# Reading the interface of a minibinder to an AhpC/TSA family protein

The target is an AhpC/TSA family protein from Paenibacillus. Its site is a mostly helical surface, with neighbouring loops, that mixes hydrophobic and charged side chains.

Target sequence: MVNDAGVLKNSHMKFFKSPRNFNVEAGDYFKNFVVNESGLKMYDLIKREHLLAIFLSIDCPTCEDSLHIIDSYSLKKPDVNIAVFINADDVTTQLLNDYYKGRIFISSVGKERMKDELQVFSFPRGFMLNKYGQVLRSEVCGADFAMDMLLMPLRKLSI

Starting minibinder, 63 residues: QPFNPLRLIKELKRMVLELDEMAAVLRAFRDNPELREQYDETVEKIRPIAERRNRARGIVPAN

The predicted pose of the binder on its target:
């Protein structure tokens, strides 16, 4: 019984990722989830070999600032392909999507779905995806600096 | 305060506007930079108009 009694719980834990390892990290593939009731999927939004995916919640104060920053970047860098997934009601989401039509794709994703299905636990959160849905970079993105870091992979890809 | 369409949507909901009315206001702000630059003043001009329309329709504000 040496292996059973002598094997600490910690030795079993090295085969399981910590809660930190459940985060979506650079190199991981983001889930190709259904983004709205039309059946559109996440990877269908990938254009020009990338997607900048931003996750927001209406009850997150810094997420209003993030949306303002994203709006500014969409005007400065119109070739950056941006999607915003927000925990908000359908009316809010529809109005935002109509406001940004042609510049920023906006869809509603519930907070529990973000947590349980997508492993997005904090807001505002951004991911730069390549054409395969692989995460090139991830940031907590409430500031201009974070947006610059999220965009950095596009400079490397456009060689 | 810099313009933010999410903040504007929250204010329009508090005014108990219909969806089509909120969409029209948002389009006006999108298409007219002067409205965005004068956000607080513009919102305060909209509020009494919305209140008058709601009274005529029998709608009581949420607040």
């Amino acid at each position: 019984m040496v292996n059973d009694a002598g094997v600490l719980k910690n030795s079993h834990m090295k085969f399981f990722k910590s809660p930190r390892n459940f985060n979506v990290e650079a190199g991981d593939y983001f889930k190709n989830f259904v983004v709205n009731e039309s059946g559109l999927k996440m990877y269908d939004l990938i254009k020009r070999e990338h997607l900048l995916a931003i996750f927001l919640s209406i009850d997150c104060p810094t997420c209003e600032d993030s949306l303002h920053i994203i709006d500014s970047y969409s005007l400065k860098k119109p070739d950056v392909n941006i999607a915003v997934f927000i925990n908000a009601d359908d009316v809010t989401t529809q109005l935002l999507n109509d406001y940004y039509k042609g510049r920023i794709f906006i869809s509603s994703v519930g907070k529990e779905r973000m947590k349980d299905e997508l492993q997005v636990f904090s807001f505002p959160r951004g991911f730069m995806l390549n054409k395969y849905g692989q995460v090139l970079r991830s940031e907590v993105c409430g500031a201009d600096f974070a947006m610059d870091m999220l965009l950095m992979p596009l400079r490397k890809l456009s060689i | 305060q810099p313009f933010n369409p999410l903040r504007l949507i929250k204010e329009l909901k508090r005014m108990v506007l219909e969806l089509d009315e909120m969409a029209a206001v948002l389009r006006a702000f999108r298409d007219n930079p002067e409205l965005r630059e004068q956000y607080d003043e513009t919102v305060e001009k909209i509020r009494p108009i919305a209140e008058r329309r709601n009274r005529a329709r029998g709608i009581v504000p949420a607040n």

All structures here are predictions, and each effect on binding is computed from the modelled interface rather than measured. Every trial makes one edit to the template, the best binder so far, and is compared with it.

## Helix 2 and the N-terminal loop

What does serine in place of Ala23 do in the binder's helix 2? It ranks far worse. Alanine only grazes the target's Leu95, and with serine the binder cannot be placed reliably. A hydroxyl may be costly beside this nonpolar surface.

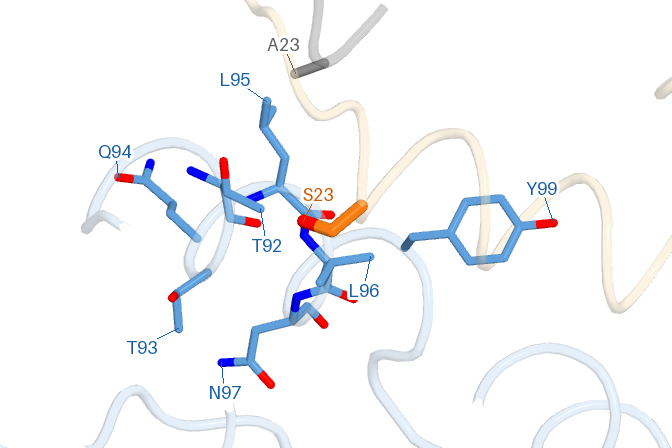
Serine in place of Ala23, overlaid on the template's pose near target Leu95 and Tyr99, with the old side chain gray, the new one orange and target residues blue. Only one of the repeated predictions is pictured each time, with dashes for its possible hydrogen bonds; the description keeps to bonds found in a majority of the models.

How does methionine in place of Phe3 fare in the N-terminal loop? It underperforms badly in silico. Phe3 rests against target Tyr99 and hydrogen-bonds through its backbone to target His68, whereas the variant has no dependable docked position. Methionine has the same backbone groups, so the missing ring is the likelier cause.

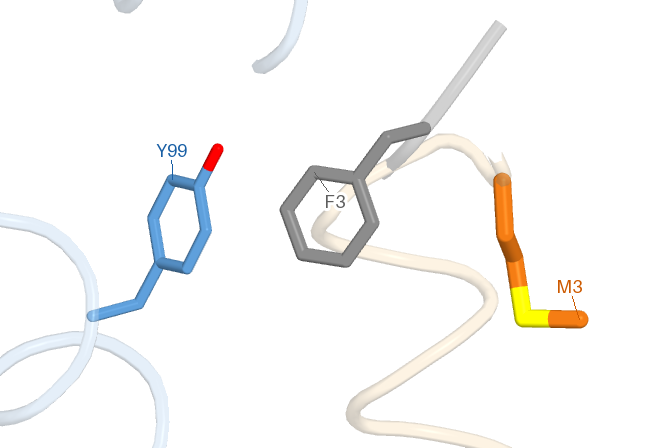
Methionine in place of Phe3, beside target Tyr99.

What about tryptophan in place of Met22, in helix 2? The design ranks far worse. Methionine lies against the target's Leu95, but with tryptophan the complex becomes uncertain. A broad, rigid ring may not fit where a flexible chain does.

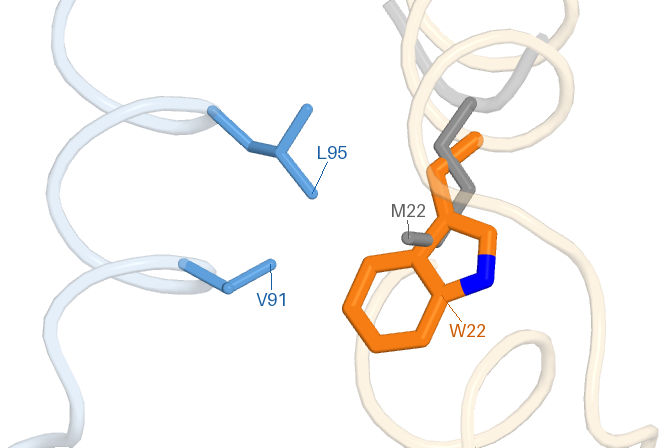
Tryptophan in place of Met22, with target Val91 and Leu95.

## The hydrophobic face of helix 1

Does leucine in place of Ile9 matter? Yes, it ranks far worse. Isoleucine touches the target's Thr92, Leu95 and Leu96; leucine keeps the leucine contacts but loses Thr92. These side chains are isomers, which suggests that the position of the branch matters here.

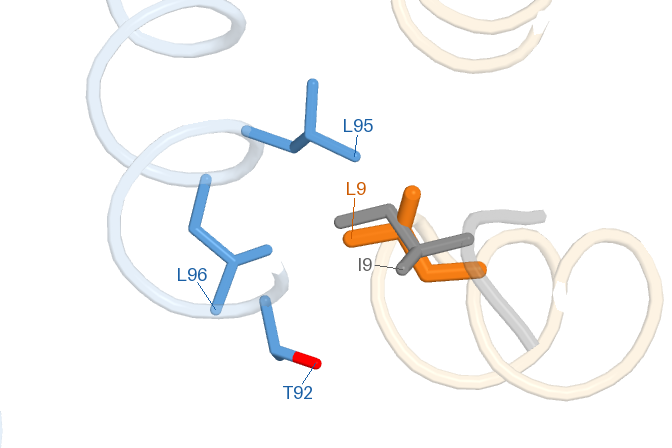
Leucine in place of Ile9, with target Thr92, Leu95 and Leu96.

What follows from phenylalanine in place of Leu6? The variant underperforms in silico. The ring keeps leucine's contacts with target Ile58 and Glu64 and also reaches Leu67, Ile86 and Thr92. These additions do not explain the decline, though crowding is possible.

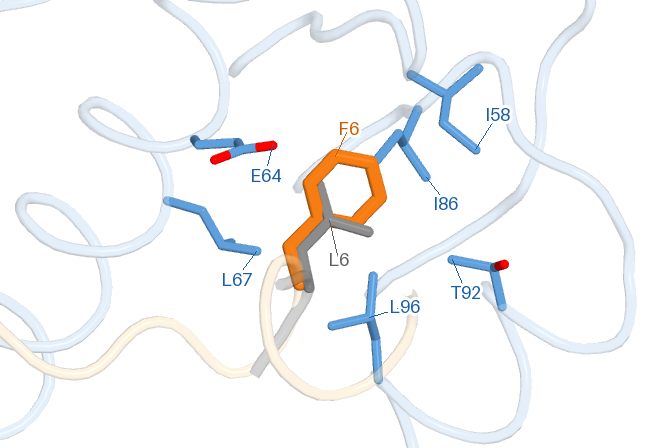
Phenylalanine in place of Leu6, among target Ile58, Glu64, Leu67, Ile86 and Thr92.

## Along helices 2 and 3

How does glutamine in place of Leu19, in helix 2, compare? It ranks better and is carried forward in the template. Leucine lies against target Leu95, while glutamine lies against Val91. This may be a partly exposed spot, where glutamine can pack with its stem and leave its amide in water.

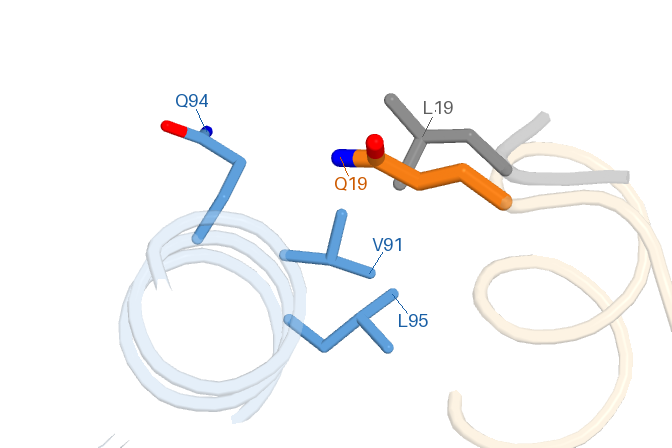
Glutamine in place of Leu19, with target Val91, Gln94 and Leu95.

Farther along helix 2, what does tryptophan in place of Arg30 do? It ranks far worse than the new template. Arginine hydrogen-bonds to the backbone of target Asp98 and touches Tyr99 and the like-charged Lys101. Tryptophan meets target Tyr99 and Arg103 without that bond, and binder Leu6 loses touch with target Leu67. The lost bond and a shifted fit may outweigh any relief from charge repulsion.

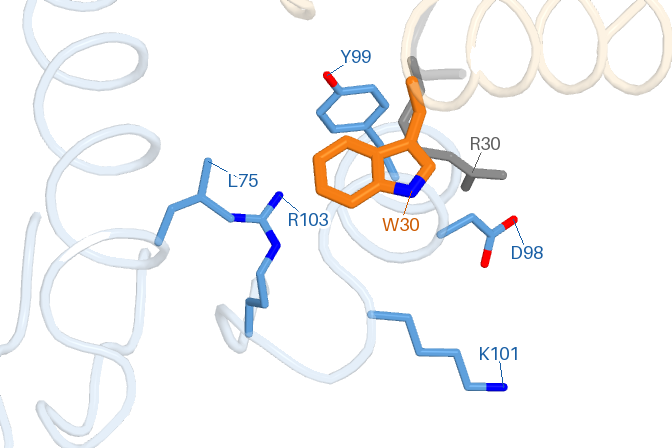
Tryptophan in place of Arg30, with target Asp98, Tyr99, Lys101 and Arg103.

What happens with isoleucine in place of Gln19? The design ranks worse, so glutamine stays. Isoleucine keeps the contact with target Val91 and adds Gln94 and Leu95. Both leucine and isoleucine trail glutamine, suggesting that polarity is worth more here than extra packing.

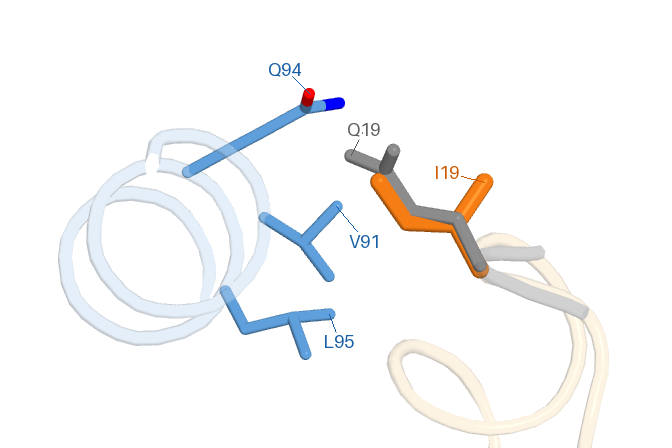
Isoleucine in place of Gln19, with target Val91, Gln94 and Leu95.

How does helix 2 take tryptophan in place of Leu26? The variant underperforms heavily in silico. Leucine nestles against the target's Leu95 and Tyr99, while tryptophan leaves the binder's placement unresolved. Its bulk plausibly holds the surfaces apart.

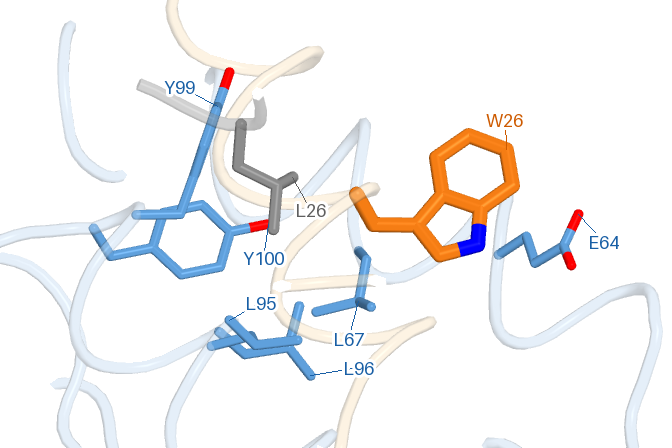
Tryptophan in place of Leu26, overlaid on the template's pose near target Leu95, Leu96, Tyr99 and Tyr100.

And serine in place of Met22? It ranks far worse. Methionine's packing on target Leu95 gives way to an unreliable complex, perhaps because serine is too short and polar to cover that leucine. Taken with the tryptophan trial, this suggests a need for a nonpolar chain of moderate size.

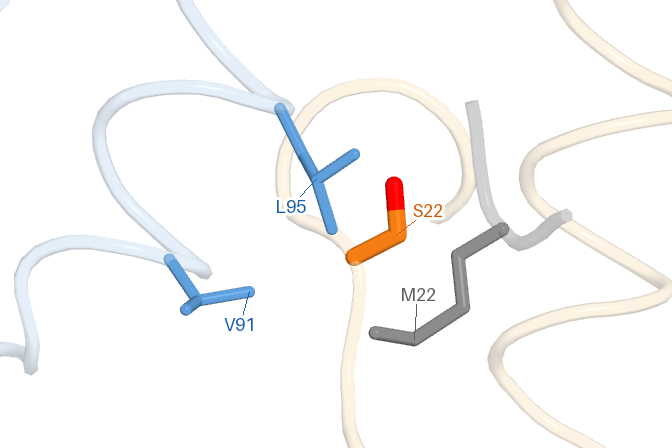
Serine in place of Met22, overlaid on the template's pose near target Val91 and Leu95.

In helix 3, what is the effect of aspartate in place of Arg36? The design ranks worse. Arginine just brushes target Tyr99, and aspartate makes no lasting contact with the target. So faint a contact explains little, and the charge reversal may act on the binder's own fold or at longer range.

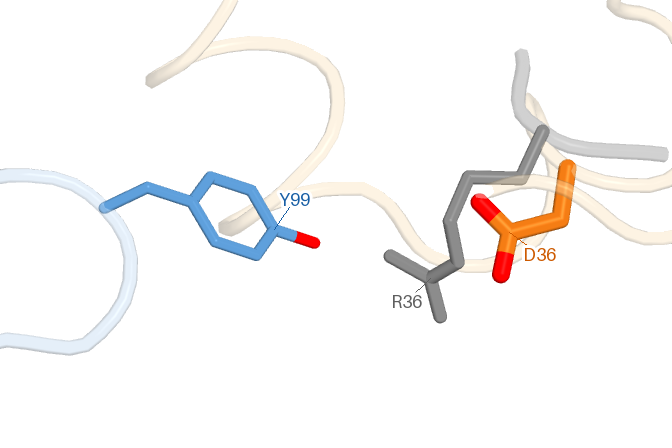
Aspartate in place of Arg36, with target Tyr99.

Back in helix 2, how does methionine in place of Leu26 fare? It underperforms by a wide margin in silico. Leucine sits against target Leu95 and Tyr99, but methionine yields no trustworthy arrangement. Their sizes are similar, so leucine's compact, branched shape seems to matter.

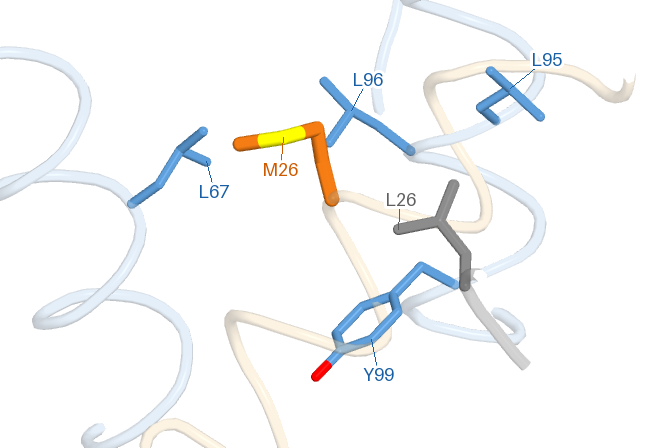
Methionine in place of Leu26, overlaid on the template's pose near target Leu67, Leu95, Leu96 and Tyr99.

## Helix 1 and the loop leading into it

What does tyrosine in place of Ile9 do to the design? It ranks far worse. Isoleucine fits against target Thr92, Leu95 and Leu96, and with tyrosine the docking is in doubt. The ring is probably too large for this space.

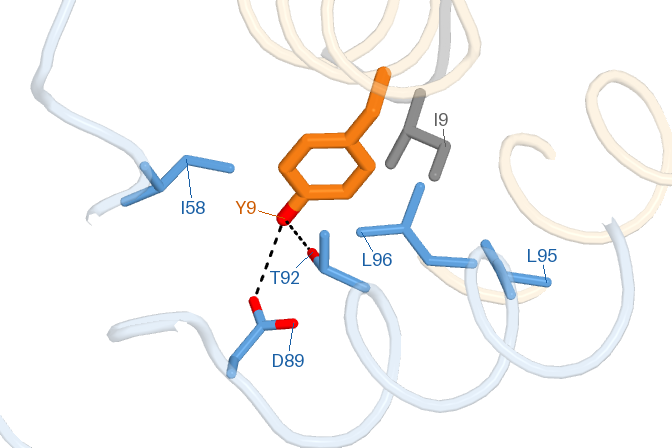
Tyrosine in place of Ile9, with target Ile58, Asp89, Thr92, Leu95 and Leu96.

What comes of serine in place of Asn4, just before helix 1? It outperforms the template in silico and is kept alongside Gln19. Both residues touch target Glu64 and hydrogen-bond to its backbone. The differences lie nearby: binder Leu6 now reaches target Ile86, and binder Arg7 packs against Glu64. Serine often caps the start of a helix, and its smaller size may let this one settle closer.

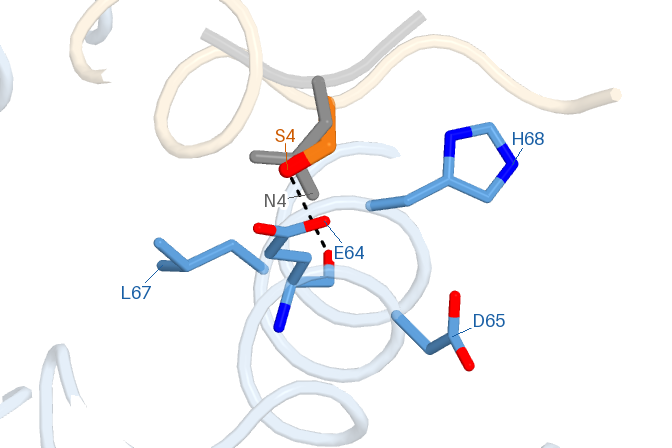
Serine in place of Asn4, with target Glu64, Asp65, Leu67 and His68.

Does alanine in place of Pro5, at the start of helix 1, matter? It ranks about level, and the template keeps proline. Proline touches target Leu96, Tyr99 and Tyr100, while alanine retains only Tyr99. The other contacts may add little, or alanine's comfort in a helix may offset their loss.

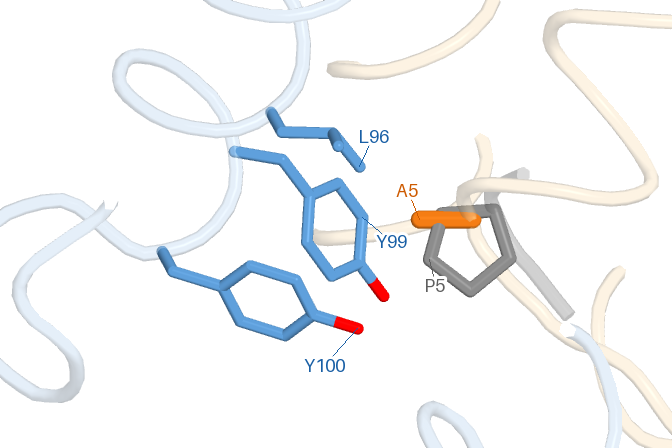
Alanine in place of Pro5, with target Leu96, Tyr99 and Tyr100.

How about phenylalanine in place of Ile9? This ranks far worse. Isoleucine's fit against target Thr92, Leu95 and Leu96 is replaced by an ill-defined complex. Tyrosine's hydroxyl is therefore unlikely to be its only problem: both rings and leucine point to a preference for isoleucine's particular shape.

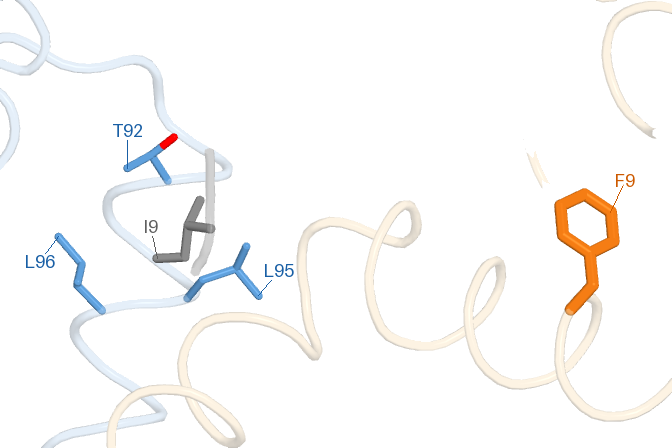
Phenylalanine in place of Ile9, overlaid on the template's pose near target Thr92, Leu95 and Leu96.

## The charged edge beside helix 2

What does histidine in place of Arg30 change? The ranking is essentially unchanged, and arginine stays. Histidine keeps contact with target Tyr99 and Lys101 and trades the hydrogen bond to Asp98 for one to Arg103. Binder Arg7 gains salt bridges to target Glu64 and Asp65, but binder Arg27 nears the like-charged Lys101, and binder Pro2 and Pro5 lose target His68 and Leu96, respectively. These shifts may cancel out. Unlike tryptophan, both arginine and histidine make a hydrogen bond here.

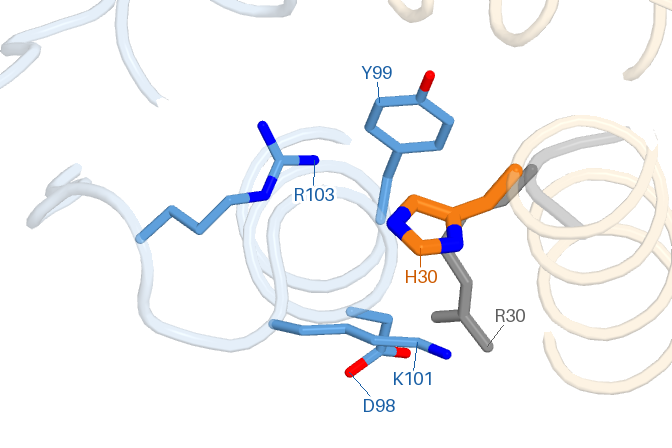
Histidine in place of Arg30, with target Asp98, Tyr99, Lys101 and Arg103.

## The whole interface

The best design overall carries serine in place of Asn4 and glutamine in place of Leu19. It ranks better than the start, and its interface is predicted with confidence. In this complex, binder Gln19 also hydrogen-bonds to target Gln94.

Final sequence: QPFSPLRLIKELKRMVLEQDEMAAVLRAFRDNPELREQYDETVEKIRPIAERRNRARGIVPAN

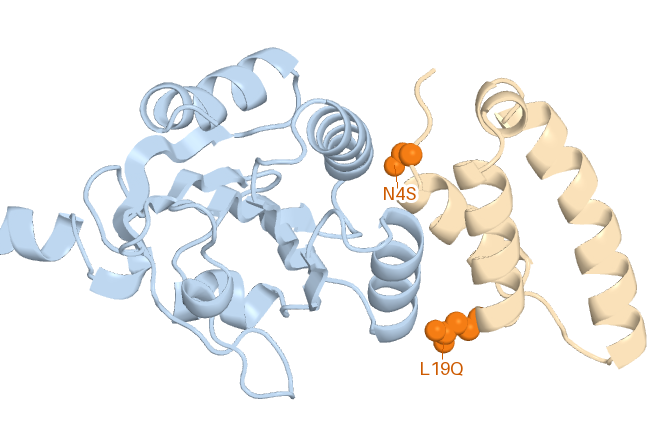
The final complex, with the target pale blue, the binder pale orange and the edited side chains, Ser4 and Gln19, as orange spheres.

The predictions favor a closely fitted hydrophobic face over the target's Leu95, Leu96 and Tyr99. On the binder, that means an aromatic ring at position 3, isoleucine at 9, methionine at 22, a small nonpolar alanine at 23 and leucine at 26. Leucine also suits position 6, beside target Ile58, while position 5 accepts proline or alanine.

Around that face they favor polar binder residues: serine at 4, glutamine at 19, hydrogen-bonding arginine or histidine at 30, and arginine over aspartate at 36. Binder Lys10 and Lys13 form modelled salt bridges with target Glu64 and Asp89, though no trial tests them.

For predicted binding, the edits to avoid are aromatic bulk at 6, 9, 22 or 26, tryptophan at 30, and serine at 22 or 23. Even swaps of similar size are costly at 9 and 26, where shape appears to count as much as hydrophobicity.